The binder covered a patch of a Rhizobium protein tyrosine/serine phosphatase where acidic helices run alongside loops bearing prolines and other nonpolar residues. It was a 79-residue minibinder with two helices, and the second supplied most of the contacts. All structures and binding effects here are computed estimates that only experiments could confirm.

Target sequence: MALIAVPASVGAHMGINQLTGNFHEVLPGELYRSAQPSGADVAQYAQQFGIKTIINLRDEDRDDWYAQEKNAAGANNVQMIDFPLSSSKELPQARAEELARIMKNAPKPLLIHCEHGANRTGLASAIYVGAVAHKSEQAAEFQLSPYYGHVPIKGVGRYEMYQSWDNFEETLGF

Starting binder: WIEWTKEELAKMIEKAKENLEENERQLQRQRELARENSESGDEEQKRRIQRRIRKLKRQSIWKNIILDGLLFAYKRLKK

This is the structural model for those sequences.
């Protein structure tokens, strides 16, 4: 029972994350996270959760997905901030500190996203939870966990995001 | 990513096993450092060691869940 139930539950959870755009309330009224939102998603999140700022972490070429997001954000009075991150390179400390400052000062509620909402988004969310919201190390690190689709194994997932968090949290005194 | 071949899954499984073994080696090393520094006056170093231990224990749990999931997926392709 347990051997089959655990893998099946994990698979169902991951499937639900994919179907729902990997959208999560991290800190209700303050911080939300997702995969790449459609224009319809932006409108829905603005109306349902009152999103005031989107932080776009994608470093991919800005084609249709970018135009659709930017147009929808403008139509819903949502500020859009671009902070491109590579999911395959460690984030330098100075850039991590810049990101923390941007998130601290941005109008709330805040939505952060990348393409899949797991790796780059997980790093930014961990930085927010730890450095901006001043929650526990465990609560911050959870943002970079398989629960959201992050796999912290070199060669299997985007371990560079976990390494970046590990380096950054040294400055937080946990 | 959903359409991984059996060969790709096998490679991921081997990497996950290697990572778990490395995680266990690191955990043992940090526990040894904790014992060596148990009476040290360097409180920041002791705190850092304990933080690393907590993180490695959490990662072990996640990595075992990941490995189990990969093994489950691999068996389904053998059917």
């Amino acid at each position: 029972m347990a051997l089959i139930a655990v893998p099946a539950s994990v698979g169902a959870h991951m499937g639900i994350n994919q179907l729902t755009g990997n959208f999560h309330e991290v800190l209700p009224g303050e911080l939300y996270r997702s995969a790449q939102p459609s224009g319809a998603d932006v409108a829905q999140y603005a109306q349902q959760f009152g999103i005031k700022t989107i932080i776009n972490l994608r470093d991919e070429d800005r084609d249709d997905w970018y135009a659709q997001e930017k147009n929808a954000a403008g139509a819903n009075n949502v500020q859009m901030i671009d902070f491109p991150l590579s999911s395959s390179k460690e984030l330098p400390q100075a850039r991590a500190e810049e990101l923390a400052r941007i998130m601290k000062n941005a109008p709330k509620p805040l939505l952060i996203h990348c393409e899949h909402g797991a790796n780059r988004t997980g790093l930014a969310s961990a930085i927010y939870v730890g450095a901006v919201a001043h929650k526990s190390e465990q609560a911050a690190e959870f943002q970079l966990s398989p629960y959201y689709g992050h796999v912290p194994i070199k060669g299997v997932g985007r371990y560079e995001m976990y390494q970046s968090w590990d380096n950054f949290e040294e400055t937080l005194g946990f | 990513w959903i359409e991984w071949t059996k060969e790709e899954l096998a490679k991921m499984i081997e990497k996950a096993k290697e990572n778990l073994e490395e995680n266990e080696r690191q955990l043992q090393r940090q526990r040894e450092l904790a014992r060596e520094n148990s009476e040290s006056g360097d409180e920041e170093q002791k705190r850092r060691i304990q933080r690393r231990i907590r993180k490695l224990k959490r990662q072990s749990i996640w990595k075992n869940i990941i490995l189990d999931g990969l093994l489950f997926a691999y068996k389904r392709l053998k059917k």

Each variant carried one mutation in the binder and was compared with the baseline, the best design up to that point.

With W to F at position 62, the binder was predicted to bind about equally well. On the second helix, W62 had rested against the target's F142, S145 and P146. The smaller ring lost F142 but kept the other two, which was apparently enough.

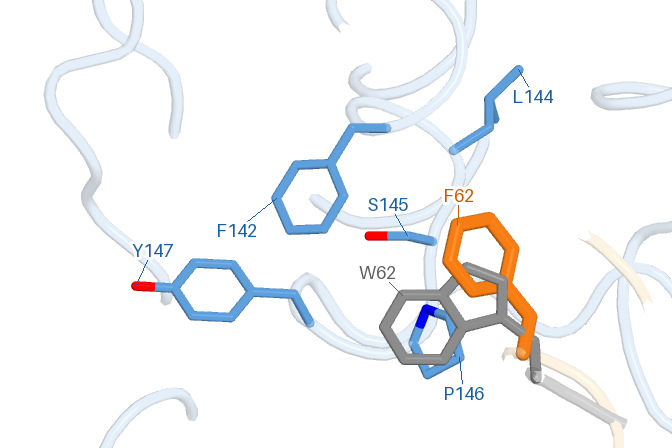
W to F at position 62 near the target's F142, S145 and P146, with the old side chain gray, the new one orange and target residues blue. Here and below, any dashes link polar atoms that lie close in one sampled model; the discussion ignores those that don't recur across predictions.

When R to E at position 51 was introduced, the predicted complex was far weaker, and no reliable binding arrangement emerged. R51 had formed salt bridges with the target's E169 and E170 and touched E137 and F174. An acid among those glutamates probably turned attraction into repulsion.

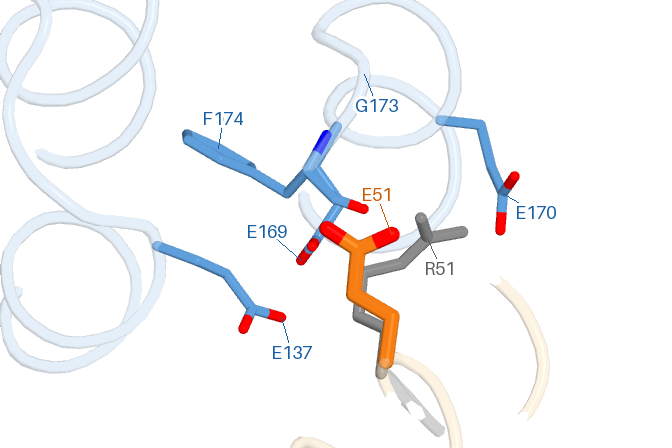
R to E at position 51, laid onto the earlier design's pose, near target E137, E169 and E170.

With A to V at position 16 installed, the design was an equivalent binder in the prediction. This first-helix alanine had only grazed the target's I153, and valine made fuller contact. The binder's I66 lost its own contact with I153, however, so the gain may have been offset.

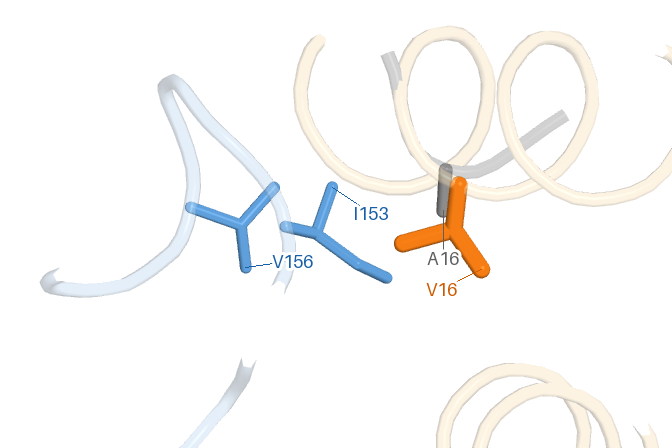
A to V at position 16 beside target I153 and V156.

In the presence of K to A at position 63, modelled binding appeared essentially unaffected. K63 had leaned on the target's I153, which alanine hardly reached. That lysine contact seemed to contribute little.

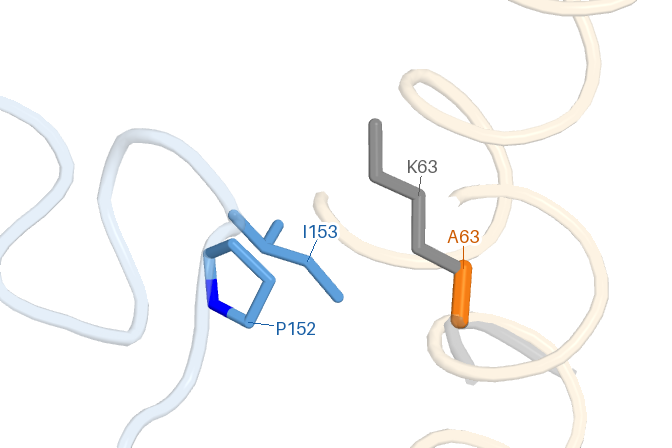
K to A at position 63 beside target P152 and I153.

Upon mutating Q to Y at position 59, the complex was predicted to form less readily. Q59 had hydrogen-bonded to the target's E141 while sitting against P152 and Y162. Tyrosine touched the same residues without the hydrogen bond, and its bulk may have disturbed the fit, since the binder's R54 also lost its salt bridge to E137.

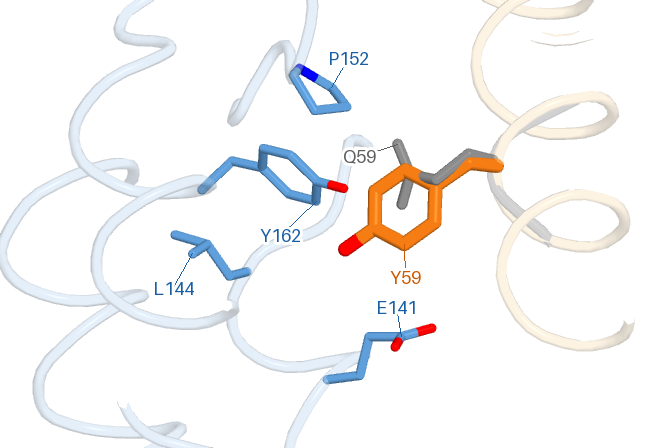
Q to Y at position 59 among target E141, P152 and Y162.

Changing R to I at position 47 was expected to make the binder bind worse. R47 had hydrogen-bonded to the backbone of G173 and F174 at the end of the target chain. Isoleucine, shorter and with no side-chain donor, only brushed F174.

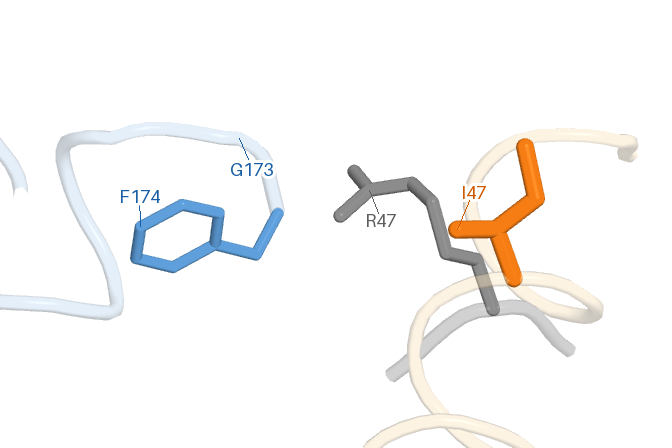
R to I at position 47 near target G173 and F174.

When F to Y at position 72 was introduced, the computed complex was little different. F72 had touched the target's P7, whereas tyrosine found no lasting partner. This outlying contact looked dispensable.

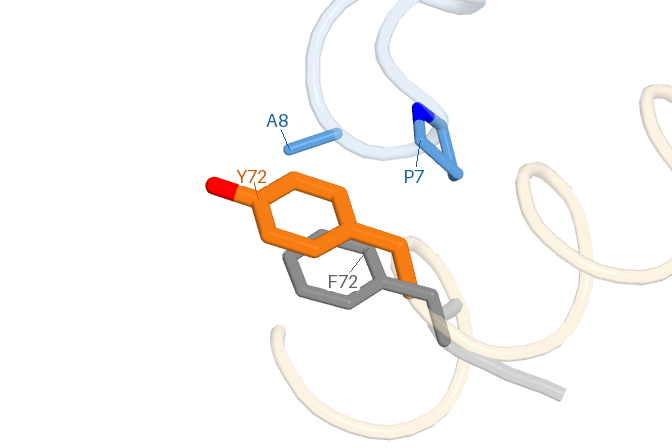
F to Y at position 72 near target P7 and A8.

With R to D at position 51, the design was predicted to be a far inferior binder, with no dependable placement on the target. Like glutamate, aspartate put a negative charge where arginine had paired with the target's E169 and E170. The matching results pointed to charge as the likely cause.

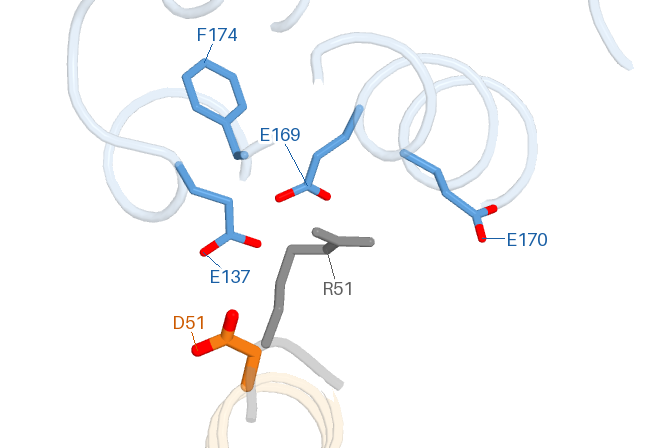
R to D at position 51 near target E137, E169 and E170.

In the presence of Q to W at position 59, predicted binding was greatly diminished. Tryptophan kept glutamine's hydrogen bond to the target's E141, added one to Y162 and reached P146, while the binder's K63 came away from I153. These contacts did not explain so large a drop, though the big ring may have crowded the site.

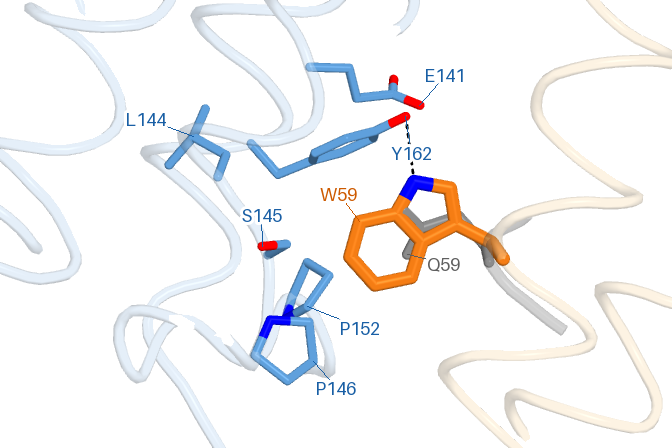
Q to W at position 59 among target E141, P146, P152 and Y162.

Upon mutating R to M at position 54, the complex was computed to form less readily. Neutral methionine could not replace the salt bridge to the target's E137 and made no steady contact. The binder's R51 also lost its bridges to E169 and E170, so the cost may have spread along the helix.

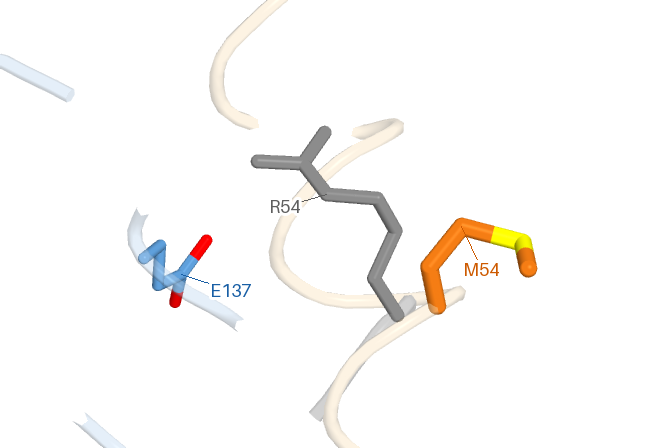
R to M at position 54 near target E137.

With R to K at position 58, the binder was predicted to bind far worse, and its position on the target became uncertain. R58 had bridged the target's E137 and E141 while lying against Q138. Lysine keeps the charge, which suggested that arginine's reach and broad, flat guanidinium group were needed to engage both acids.

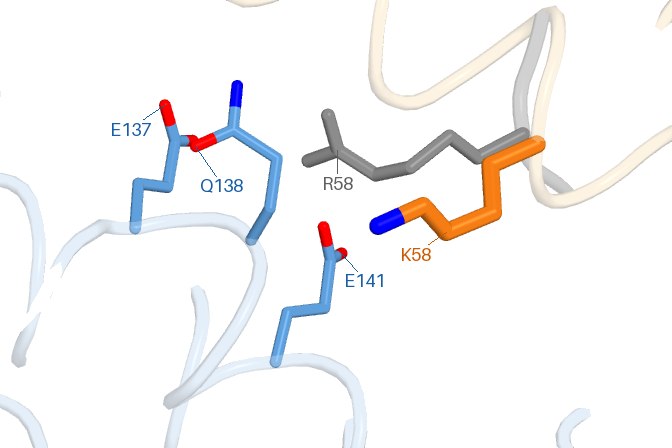
R to K at position 58 near target E137, Q138 and E141.

When K to M at position 55 was introduced, the modelled complex was much weaker. K55 had nestled against the target's E137 and E141 and formed salt bridges with D166 and E169. Methionine touched Y162 and D166, but presumably left this cluster of acids short of a positive partner.

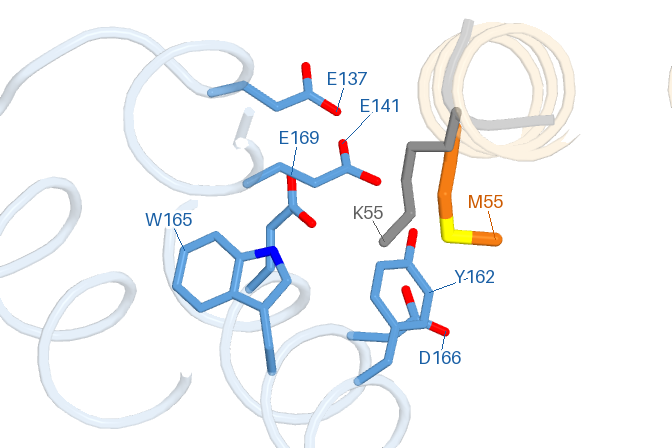
K to M at position 55 among target E137, E141, Y162, D166 and E169.

With Q to R at position 59 installed, the design was an inferior binder in the prediction. Arginine formed salt bridges with the target's E141, D166 and E169, but gave up glutamine's contact with P152, and the binder's R54 lost E137. It may have competed for acids that neighboring binder residues already served. Like tyrosine and tryptophan, it was also larger than glutamine.

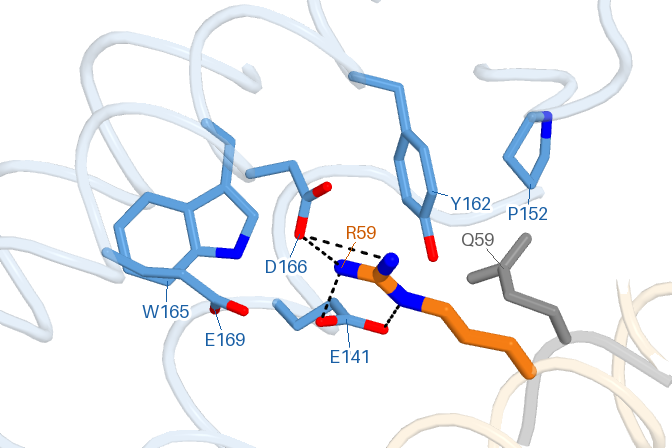
Q to R at position 59 among target E141, Y162, D166 and E169.

In the presence of K to R at position 55, computed binding appeared diminished. Arginine preserved the salt bridges to the target's D166 and E169 but lost lysine's close fit against E137, E141 and E169. Together with the methionine variant, this suggested a site that needed both a positive charge and a slender shape.

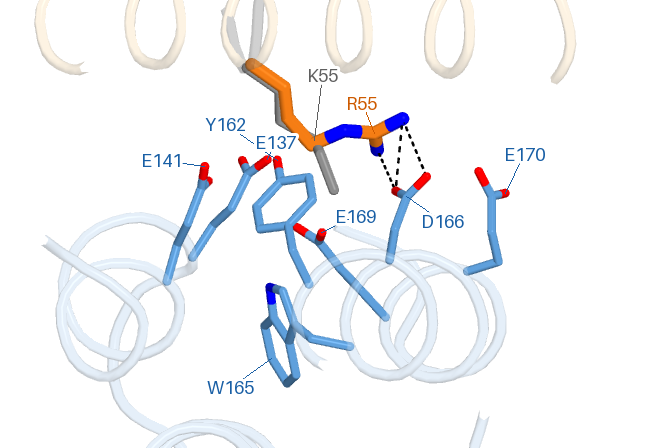
K to R at position 55 among target E137, E141, D166 and E169.

Upon mutating K to R at position 63, the complex was predicted to form more readily. Arginine kept the contact with the target's I153 and added a hydrogen bond to the backbone of P152. The binder's N19 also gained a backbone hydrogen bond to K154, although I66 lost touch with V151 and I153. Since alanine had matched lysine here, the benefit plausibly came from arginine's new grip on the loop backbone. This variant became the baseline.

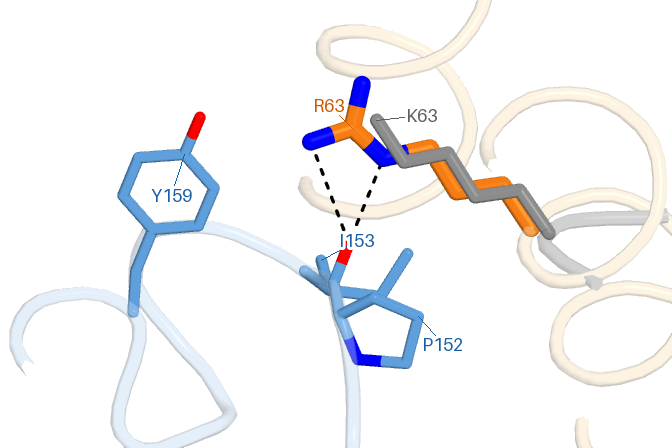
K to R at position 63 beside target P152 and I153.

Changing W to D at position 62 in that baseline was expected to make the binder bind far worse. Of tryptophan's contacts with the target's F142, S145 and P146, aspartate retained only P146. Phenylalanine had been tolerated, so the likely problem was trading a broad ring for a small acid on a largely nonpolar patch close to E141.

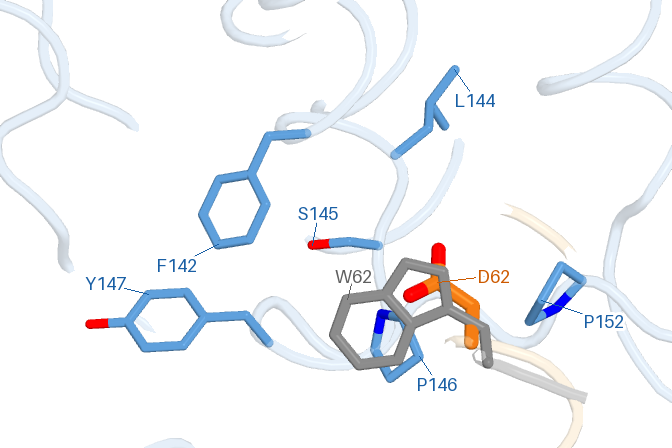
W to D at position 62 near target F142, S145 and P146.

When Q to L at position 59 was introduced, the predicted complex was tighter. In the baseline carrying R63, Q59 had been in steady contact only with the target's Y162. Leucine fitted against both P152 and Y162, and the binder's W62 gained contact with E141 and L144, although its R52 lost a salt bridge to D166. A compact nonpolar residue seemed to suit the space between the proline and tyrosine rings better than the larger residues, though those had been tested before R63 was present. This variant became the baseline, carrying both mutations.

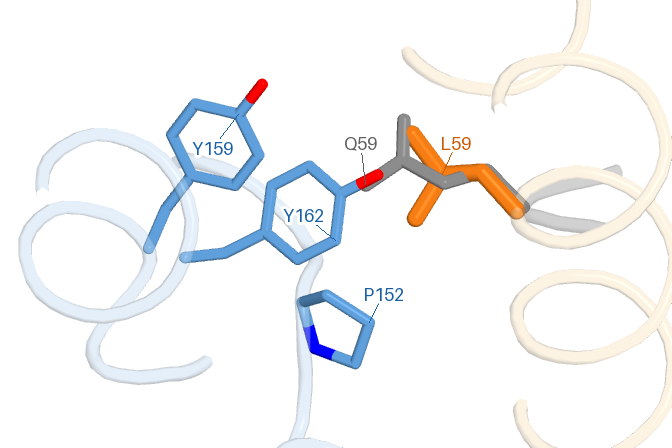
Q to L at position 59 among target P152, Y159 and Y162.

With L to T at position 77, the design was predicted to be an equivalent binder. Neither residue, near the end of the second helix, made steady contact with the target. The baseline kept its leucine.

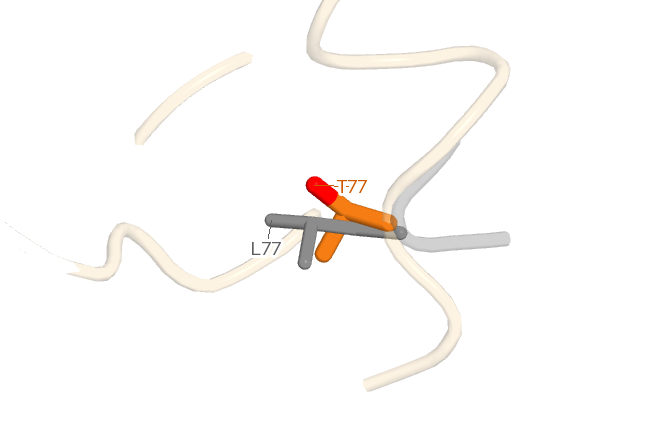
L to T at position 77, with no target residue close enough to be drawn.

The best design overall combined K to R at position 63 with Q to L at position 59. It was predicted to bind better than the starting binder, with a confidently modelled interface.

Final binder: WIEWTKEELAKMIEKAKENLEENERQLQRQRELARENSESGDEEQKRRIQRRIRKLKRLSIWRNIILDGLLFAYKRLKK

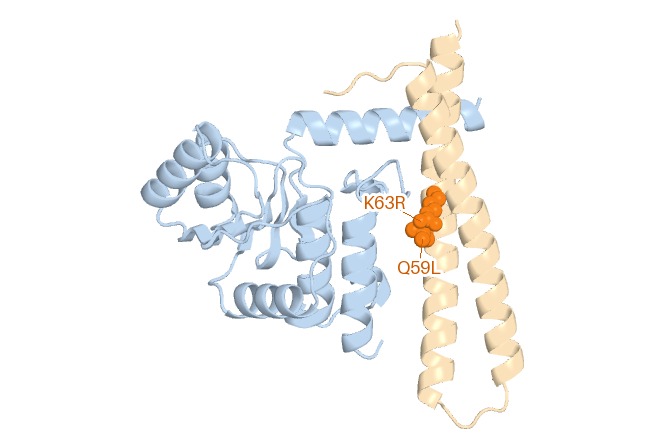
The whole final complex, with the target pale blue, the binder pale orange and the side chains that differ from the start as orange spheres.

For this target, the predictions favored a row of positive side chains on the binder's second helix, each matched to its acids: R51 for the target's E169 and E170, R58 for E137 and E141, and K55 in the middle of that cluster and D166. Arginine was also preferred to nonpolar replacements at 47 and 54, although neither made steady contact in the final model. Toward the target's loops, they favored a compact nonpolar leucine at 59 against P152 and Y162, an aromatic ring at 62 over S145 and P146, and an arginine at 63 to reach the P152 backbone. Binder positions 16, 72 and 77 tolerated the changes tried. The predictions argued against acids at 51 or 62, large residues at 59, removing the charge at 55, and treating lysine and arginine as interchangeable at 55 or 58.